# Changes to a nanobody against a Eubacteriales Ig-like domain-containing protein

The target is an Ig-like domain-containing protein from Eubacteriales, possibly a single domain of it.

Target sequence: MKEYVSVTAKFDEDGSLLPLVINWDDGRKYKIDKITDIRFASSLKSGGVGVRYTCQIMNHTRYLYLESNRWFVEK

Starting nanobody (VHH) sequence: EVQLVESGGGLVQPGGSLTLSCAASGFISEDEVSAWYRQAPGKKRELVAYIEESGSTYYMDSVKGRFTISRDNAKNSVYLQMNSLRAEDTAVYYCAKLSITRSSSSPKLHTYWGQGTLVTVSS

The site lies mostly on strands. The binder's CDR3 loop runs across target residues D14 to L17 and I35 to R39. All three CDRs meet around target F40, while CDR2 and the framework cover target V49. The framework also reaches target S68 and R70. Numbering is sequential along each chain and follows no antibody scheme.

All structures and binding effects here are computed, and confirming them would take experiments. Each trial changes the binder and is compared with the parent sequence, the best design up to that point.

## Trial 1: R102Q

R102 in CDR3 forms a salt bridge with target D37 and a hydrogen bond to the backbone of target I38, while lying near the like charge of target R39. The change to glutamine is computed to be neutral, and the parent sequence stays as it is.

Q102 keeps only the backbone hydrogen bond. Removing the charge probably gives up both an attraction and a repulsion, which may roughly cancel when the replacement is also slender and polar.

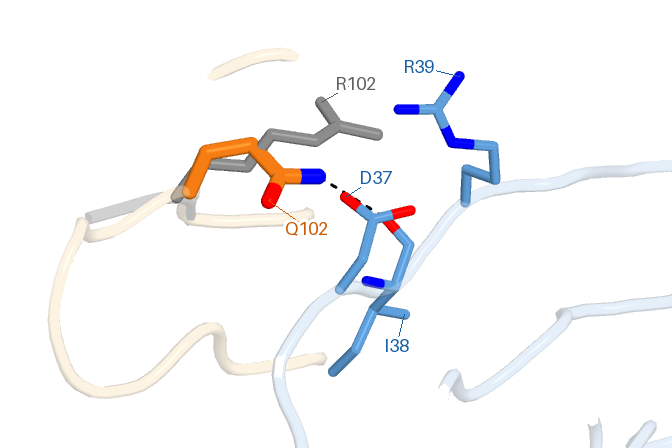
R102Q beside target D37, I38 and R39, with the old side chain in gray, the new one in orange and target residues in blue. These views use one predicted model apiece and draw its polar contacts as dashes; the text goes by what most predictions agree on, which may be fewer bonds.

## Trial 2: L98Y

L98, near the start of CDR3, rests against target F40. Tyrosine here is computed to be strongly favorable, and L98Y enters the parent sequence.

Y98 still touches F40 and also reaches target V51. The larger, aromatic side chain likely covers this hydrophobic patch more fully.

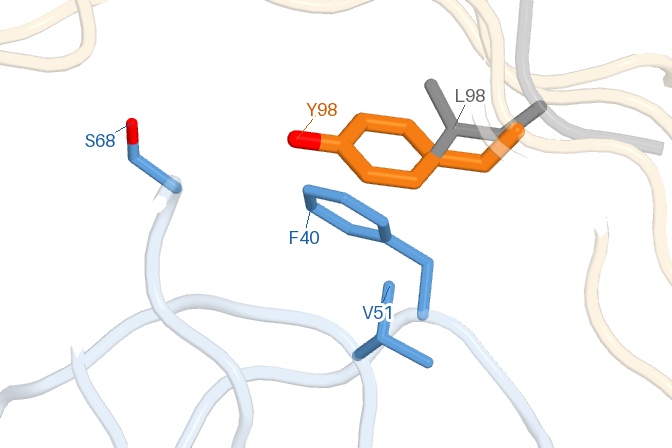
L98Y with target F40, V51 and S68.

## Trial 3: I100Y

I100 in CDR3 lies against target I38 and R39. Its replacement by tyrosine is computed to be strongly unfavorable, so isoleucine stays.

The tyrosine cannot be placed reliably, which leaves its contacts unknown. The ring may be too large for the space, but that is a guess.

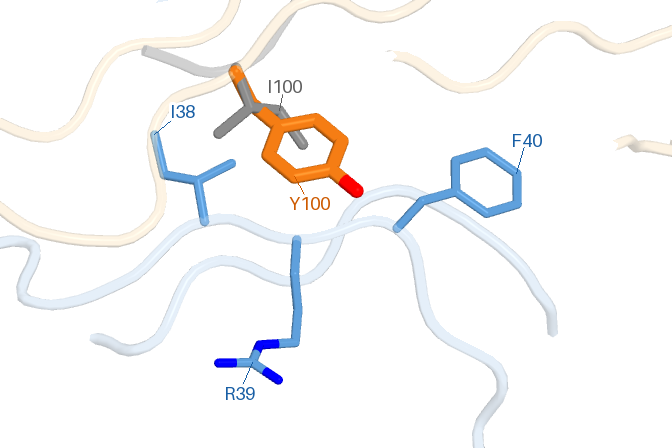
I100Y with target I38, R39 and F40.

## Trial 4: L109T

In the parent sequence, the backbone of CDR3 residue L109 hydrogen bonds to that of target L17, and its side chain sits among target I38, V51 and Y53. Threonine is computed to be strongly unfavorable and is not kept.

T109 retains the backbone bond, touches I38 and Y53, and adds a hydrogen bond to Y53, but it no longer reaches V51. Binder P107 also loses target T36 and D37, and binder H110 stops packing against target S16. A short polar side chain probably underfills this hydrophobic spot and unsettles the neighboring loop.

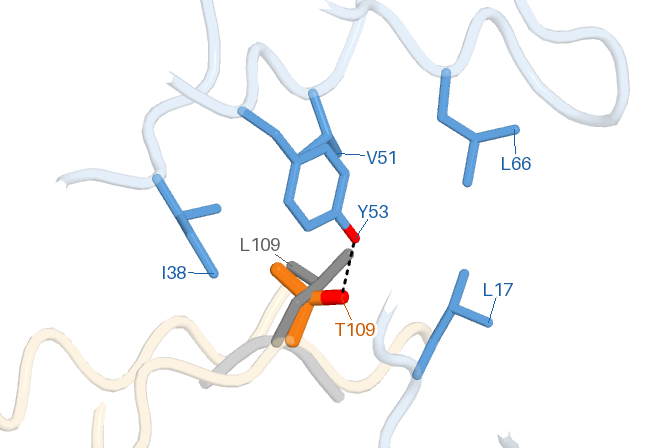
L109T with target L17, I38, V51, Y53 and L66.

## Trial 5: S106N

S106 in CDR3 only grazes target I35. Asparagine is computed to make little difference, and the parent sequence keeps serine.

N106 has no consistent contact with the target, which suggests that neither side chain contributes much to the interface.

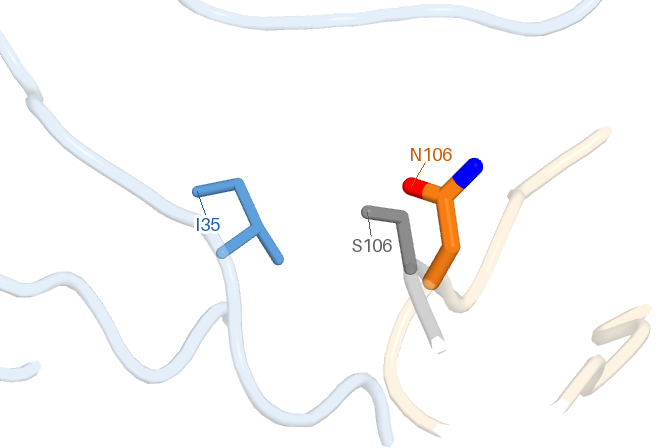
S106N with target I35.

## Trial 6: H110A

H110 in CDR3 lies over target D14, G15 and S16 and hydrogen bonds to the backbone of D14 and S16. Trimming it to alanine is computed to be unfavorable, and the change is dropped.

A110 makes no lasting contact with the target. A methyl group is presumably too small to reach the surface that the ring covers.

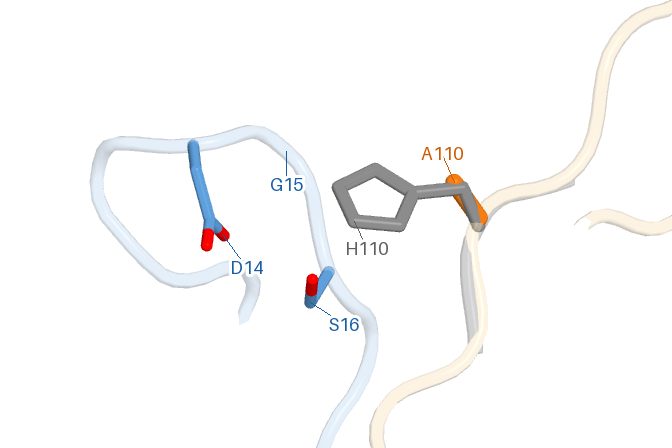
H110A with target D14, G15 and S16.

## Trial 7: I100L

This trial swaps I100, the CDR3 residue against target I38 and R39, for its isomer leucine. The swap is computed to be unfavorable, so I100 remains.

L100 touches R39 but loses I38. Since size and hydrophobicity hardly differ, shape is the likely cause: isoleucine branches closer to the backbone, which may suit the surface at I38.

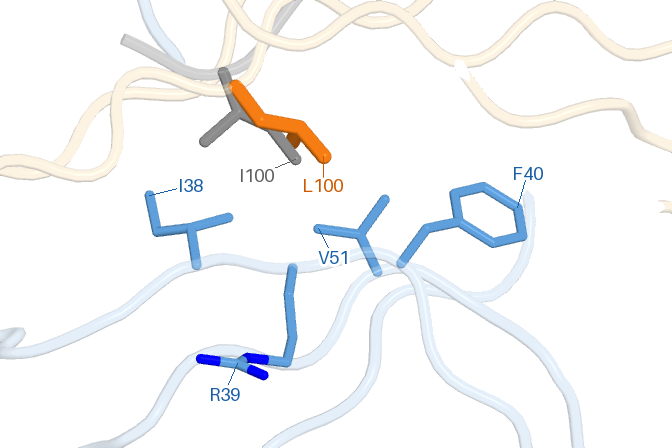
I100L with target I38, R39, F40 and V51.

## Trial 8: H110Y

Tyrosine replaces H110, whose ring covers target D14 to S16 and hydrogen bonds to the backbone there. The change is computed to be favorable, and the parent sequence now carries L98Y/H110Y.

Y110 covers the same residues and trades histidine's backbone bonds for a hydrogen bond to D14. Taken with the alanine result, this suggests that the position suits a ring that can lie across this stretch and offer it a polar group.

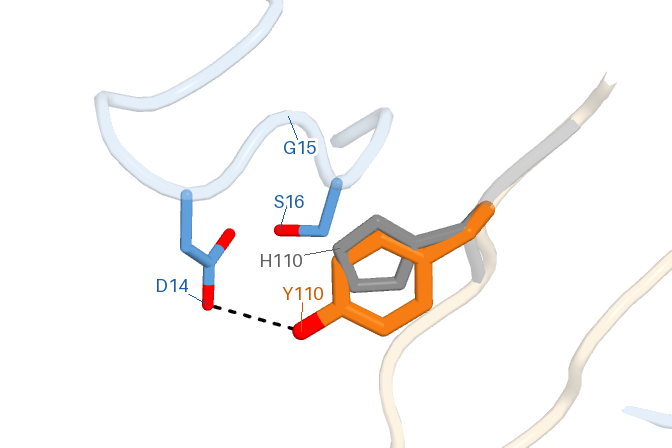
H110Y with target D14, G15 and S16.

## Trial 9: R102Y

R102, which pairs with target D37 and bonds to the target I38 backbone near R39, becomes tyrosine. This is computed to be strongly unfavorable, and arginine is retained.

Y102 keeps the backbone hydrogen bond and loses the salt bridge. Glutamine does the same without penalty, although in an earlier parent sequence, so the contacts alone do not explain the result. A rigid, bulky ring may fit less well than a flexible chain.

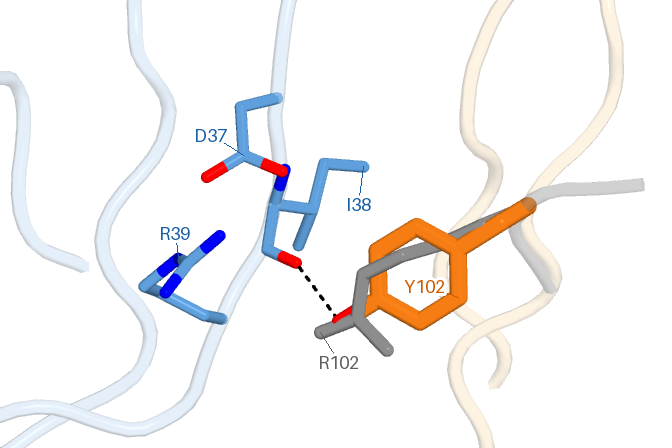
R102Y with target D37, I38 and R39.

## Trial 10: E32Y

E32 sits in CDR1 and has no stable contact with the target. Tyrosine at this position is computed to be unfavorable and is not adopted.

Y32 does not engage the target either, but the salt bridge between binder R102 and target D37 disappears. The effect may be indirect, through loop shape or overall charge, and the contacts do not show how it arises.

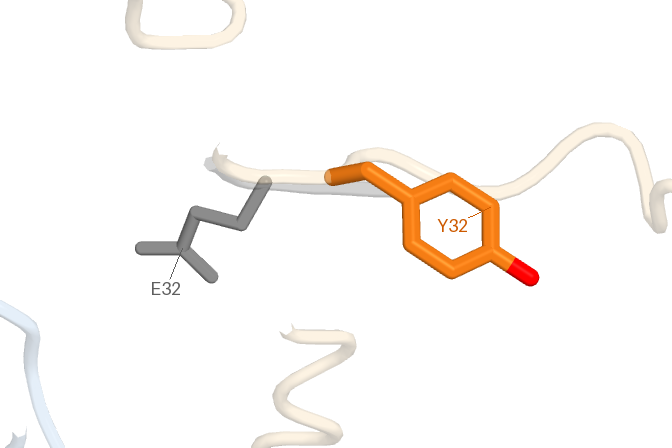
E32Y, with no target residue near enough to be drawn.

## Trial 11: P107W

P107 in CDR3 lies along target I35, T36, D37 and I38. The change to tryptophan is computed to be strongly unfavorable, leaving proline in place.

W107 touches T36 to I38 and gains a hydrogen bond to the T36 backbone. However, it loses I35, and binder R102 loses its salt bridge to target D37. Proline's compact, rigid ring probably holds the loop in a shape that tryptophan disturbs.

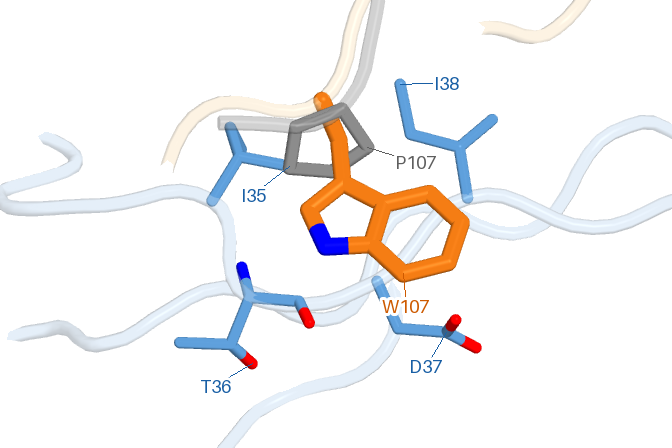
P107W with target I35, T36, D37 and I38.

## Trial 12: L109Q

Glutamine replaces L109, which sits among target I38, V51 and Y53 and pairs its backbone with target L17. The change is computed to be strongly unfavorable, and leucine stays.

Q109 keeps the backbone bond and still meets I38 and V51, but a hydrogen bond replaces the packing against Y53. Binder P107 also loses target I35. As with threonine, the new bond apparently does not repay the cost of putting a polar group in hydrophobic surroundings.

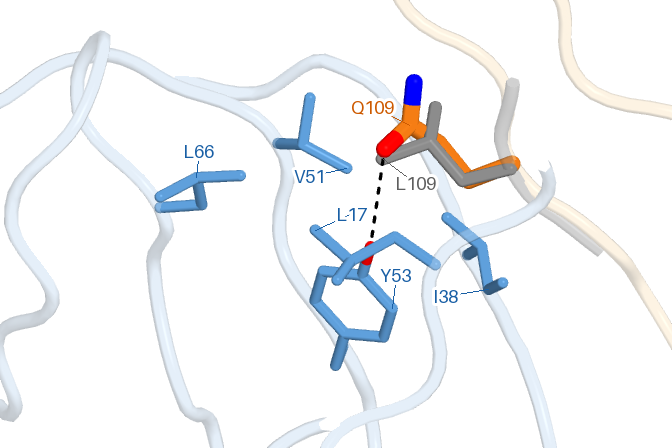
L109Q with target L17, I38, V51, Y53 and L66.

## Trial 13: R102V

Valine takes the place of R102, the partner of target D37 and the target I38 backbone. It is computed to be strongly unfavorable, and the parent sequence is unchanged.

V102 has no persistent contact with the target, and its short, nonpolar side chain can form neither a salt bridge nor a hydrogen bond. The variants tried here together suggest a need for reach, flexibility and a polar tip.

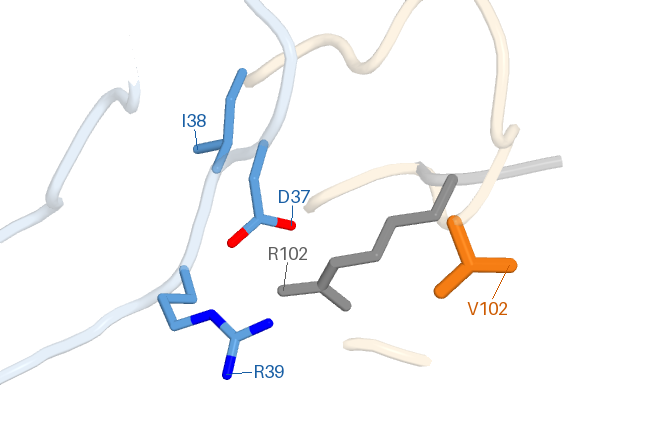
R102V with target D37, I38 and R39.

## Trial 14: K108N

K108 in CDR3 forms a salt bridge with target D14 and leans on target S16. Asparagine is computed to be strongly unfavorable, so lysine is kept.

N108 still touches S16, but it is shorter and uncharged. Losing the pairing with D14 is the likely cost.

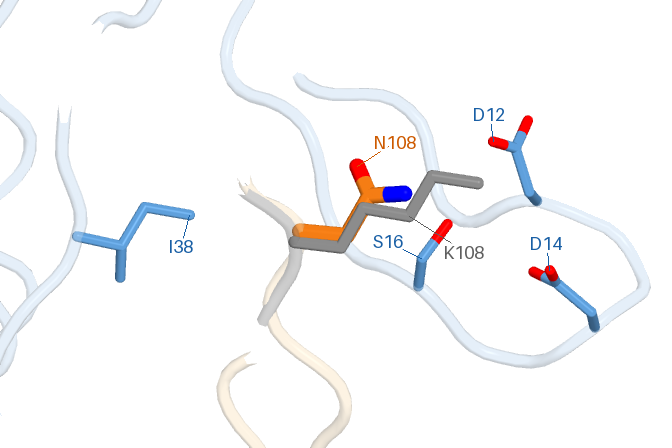
K108N with target D12, D14, S16 and I38.

## Trial 15: Y50I

In the parent sequence, Y50 of CDR2 spans target F40 and V49. The change to isoleucine is computed to be strongly unfavorable and is discarded.

I50 reaches only V49. Binder I100 picks up contact with target F40, while framework residues K44 and W113 lose target R70 and S68, respectively. The aromatic ring probably both covers F40 and helps seat the framework against the target.

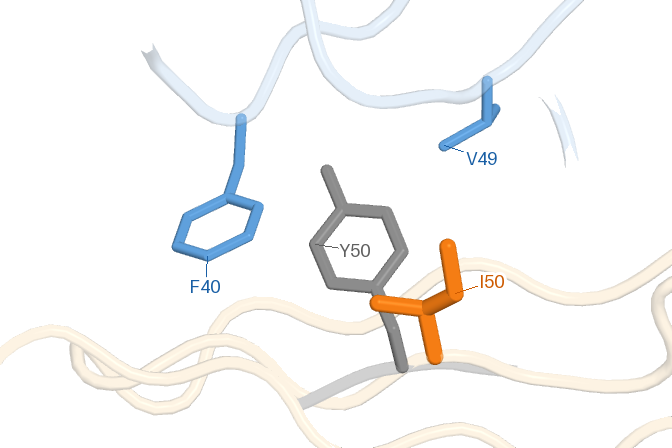
Y50I with target F40 and V49.

## Trial 16: Y58I

Y58, also in CDR2, rests on target V49. Isoleucine here is computed to be unfavorable, and tyrosine remains.

I58 leaves V49 and merely brushes target K45. Binder D31, V33 and L47 gain contact with target F40, V49 and G48, respectively, while binder Y37 and K44 part from target S68 and R70. The binder seems to shift, and the new contacts apparently do not make up for those lost.

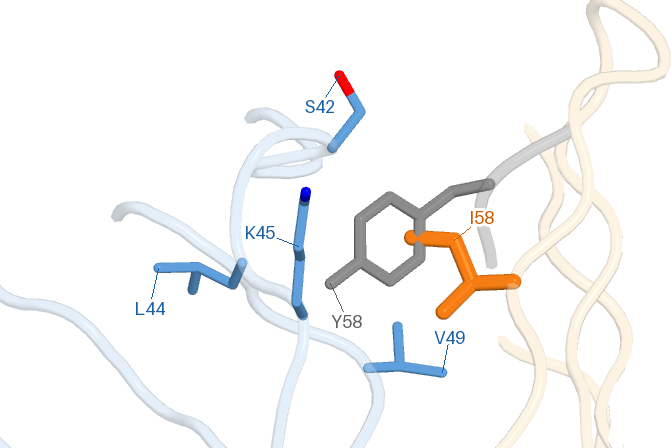
Y58I with target S42, L44, K45 and V49.

## Final design: L98Y/H110Y

The best design carries L98Y/H110Y, which is computed to be strongly favorable relative to the start. Its interface is predicted with moderate confidence.

Final sequence: EVQLVESGGGLVQPGGSLTLSCAASGFISEDEVSAWYRQAPGKKRELVAYIEESGSTYYMDSVKGRFTISRDNAKNSVYLQMNSLRAEDTAVYYCAKYSITRSSSSPKLYTYWGQGTLVTVSS

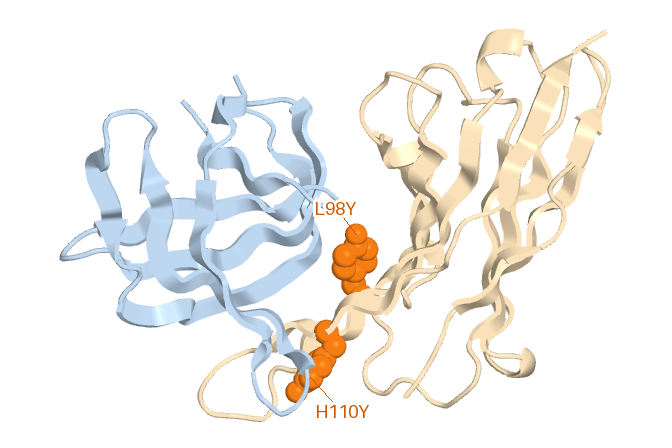
The whole final complex, with the target in pale blue, the binder in pale orange and the L98Y/H110Y side chains as orange spheres.

## What this target wants from a binder

The predictions favor aromatic cover for the hydrophobic patch at target F40, V49 and V51, supplied by tyrosines at binder positions 50, 58 and 98. Around target I38 they favor closely fitting aliphatic residues: isoleucine at binder position 100, proline at 107 and leucine at 109.

At target D14 to S16, the predicted preference is for a long, positive side chain at binder position 108 and a hydrogen-bonding ring at 110, with tyrosine ahead of histidine. Binder position 102 suits a long, flexible, polar residue, with glutamine matching arginine in the starting design. Position 106 accepts serine or asparagine.

The predictions argue against polar side chains at binder position 109, large rings at 100, 102 or 107, short side chains at 102, 108 or 110, and isoleucine in place of the CDR2 tyrosines. An added hydrogen bond does not rescue disrupted packing at 107 or 109, and even a change away from the contact surface, such as E32Y, can carry a predicted cost.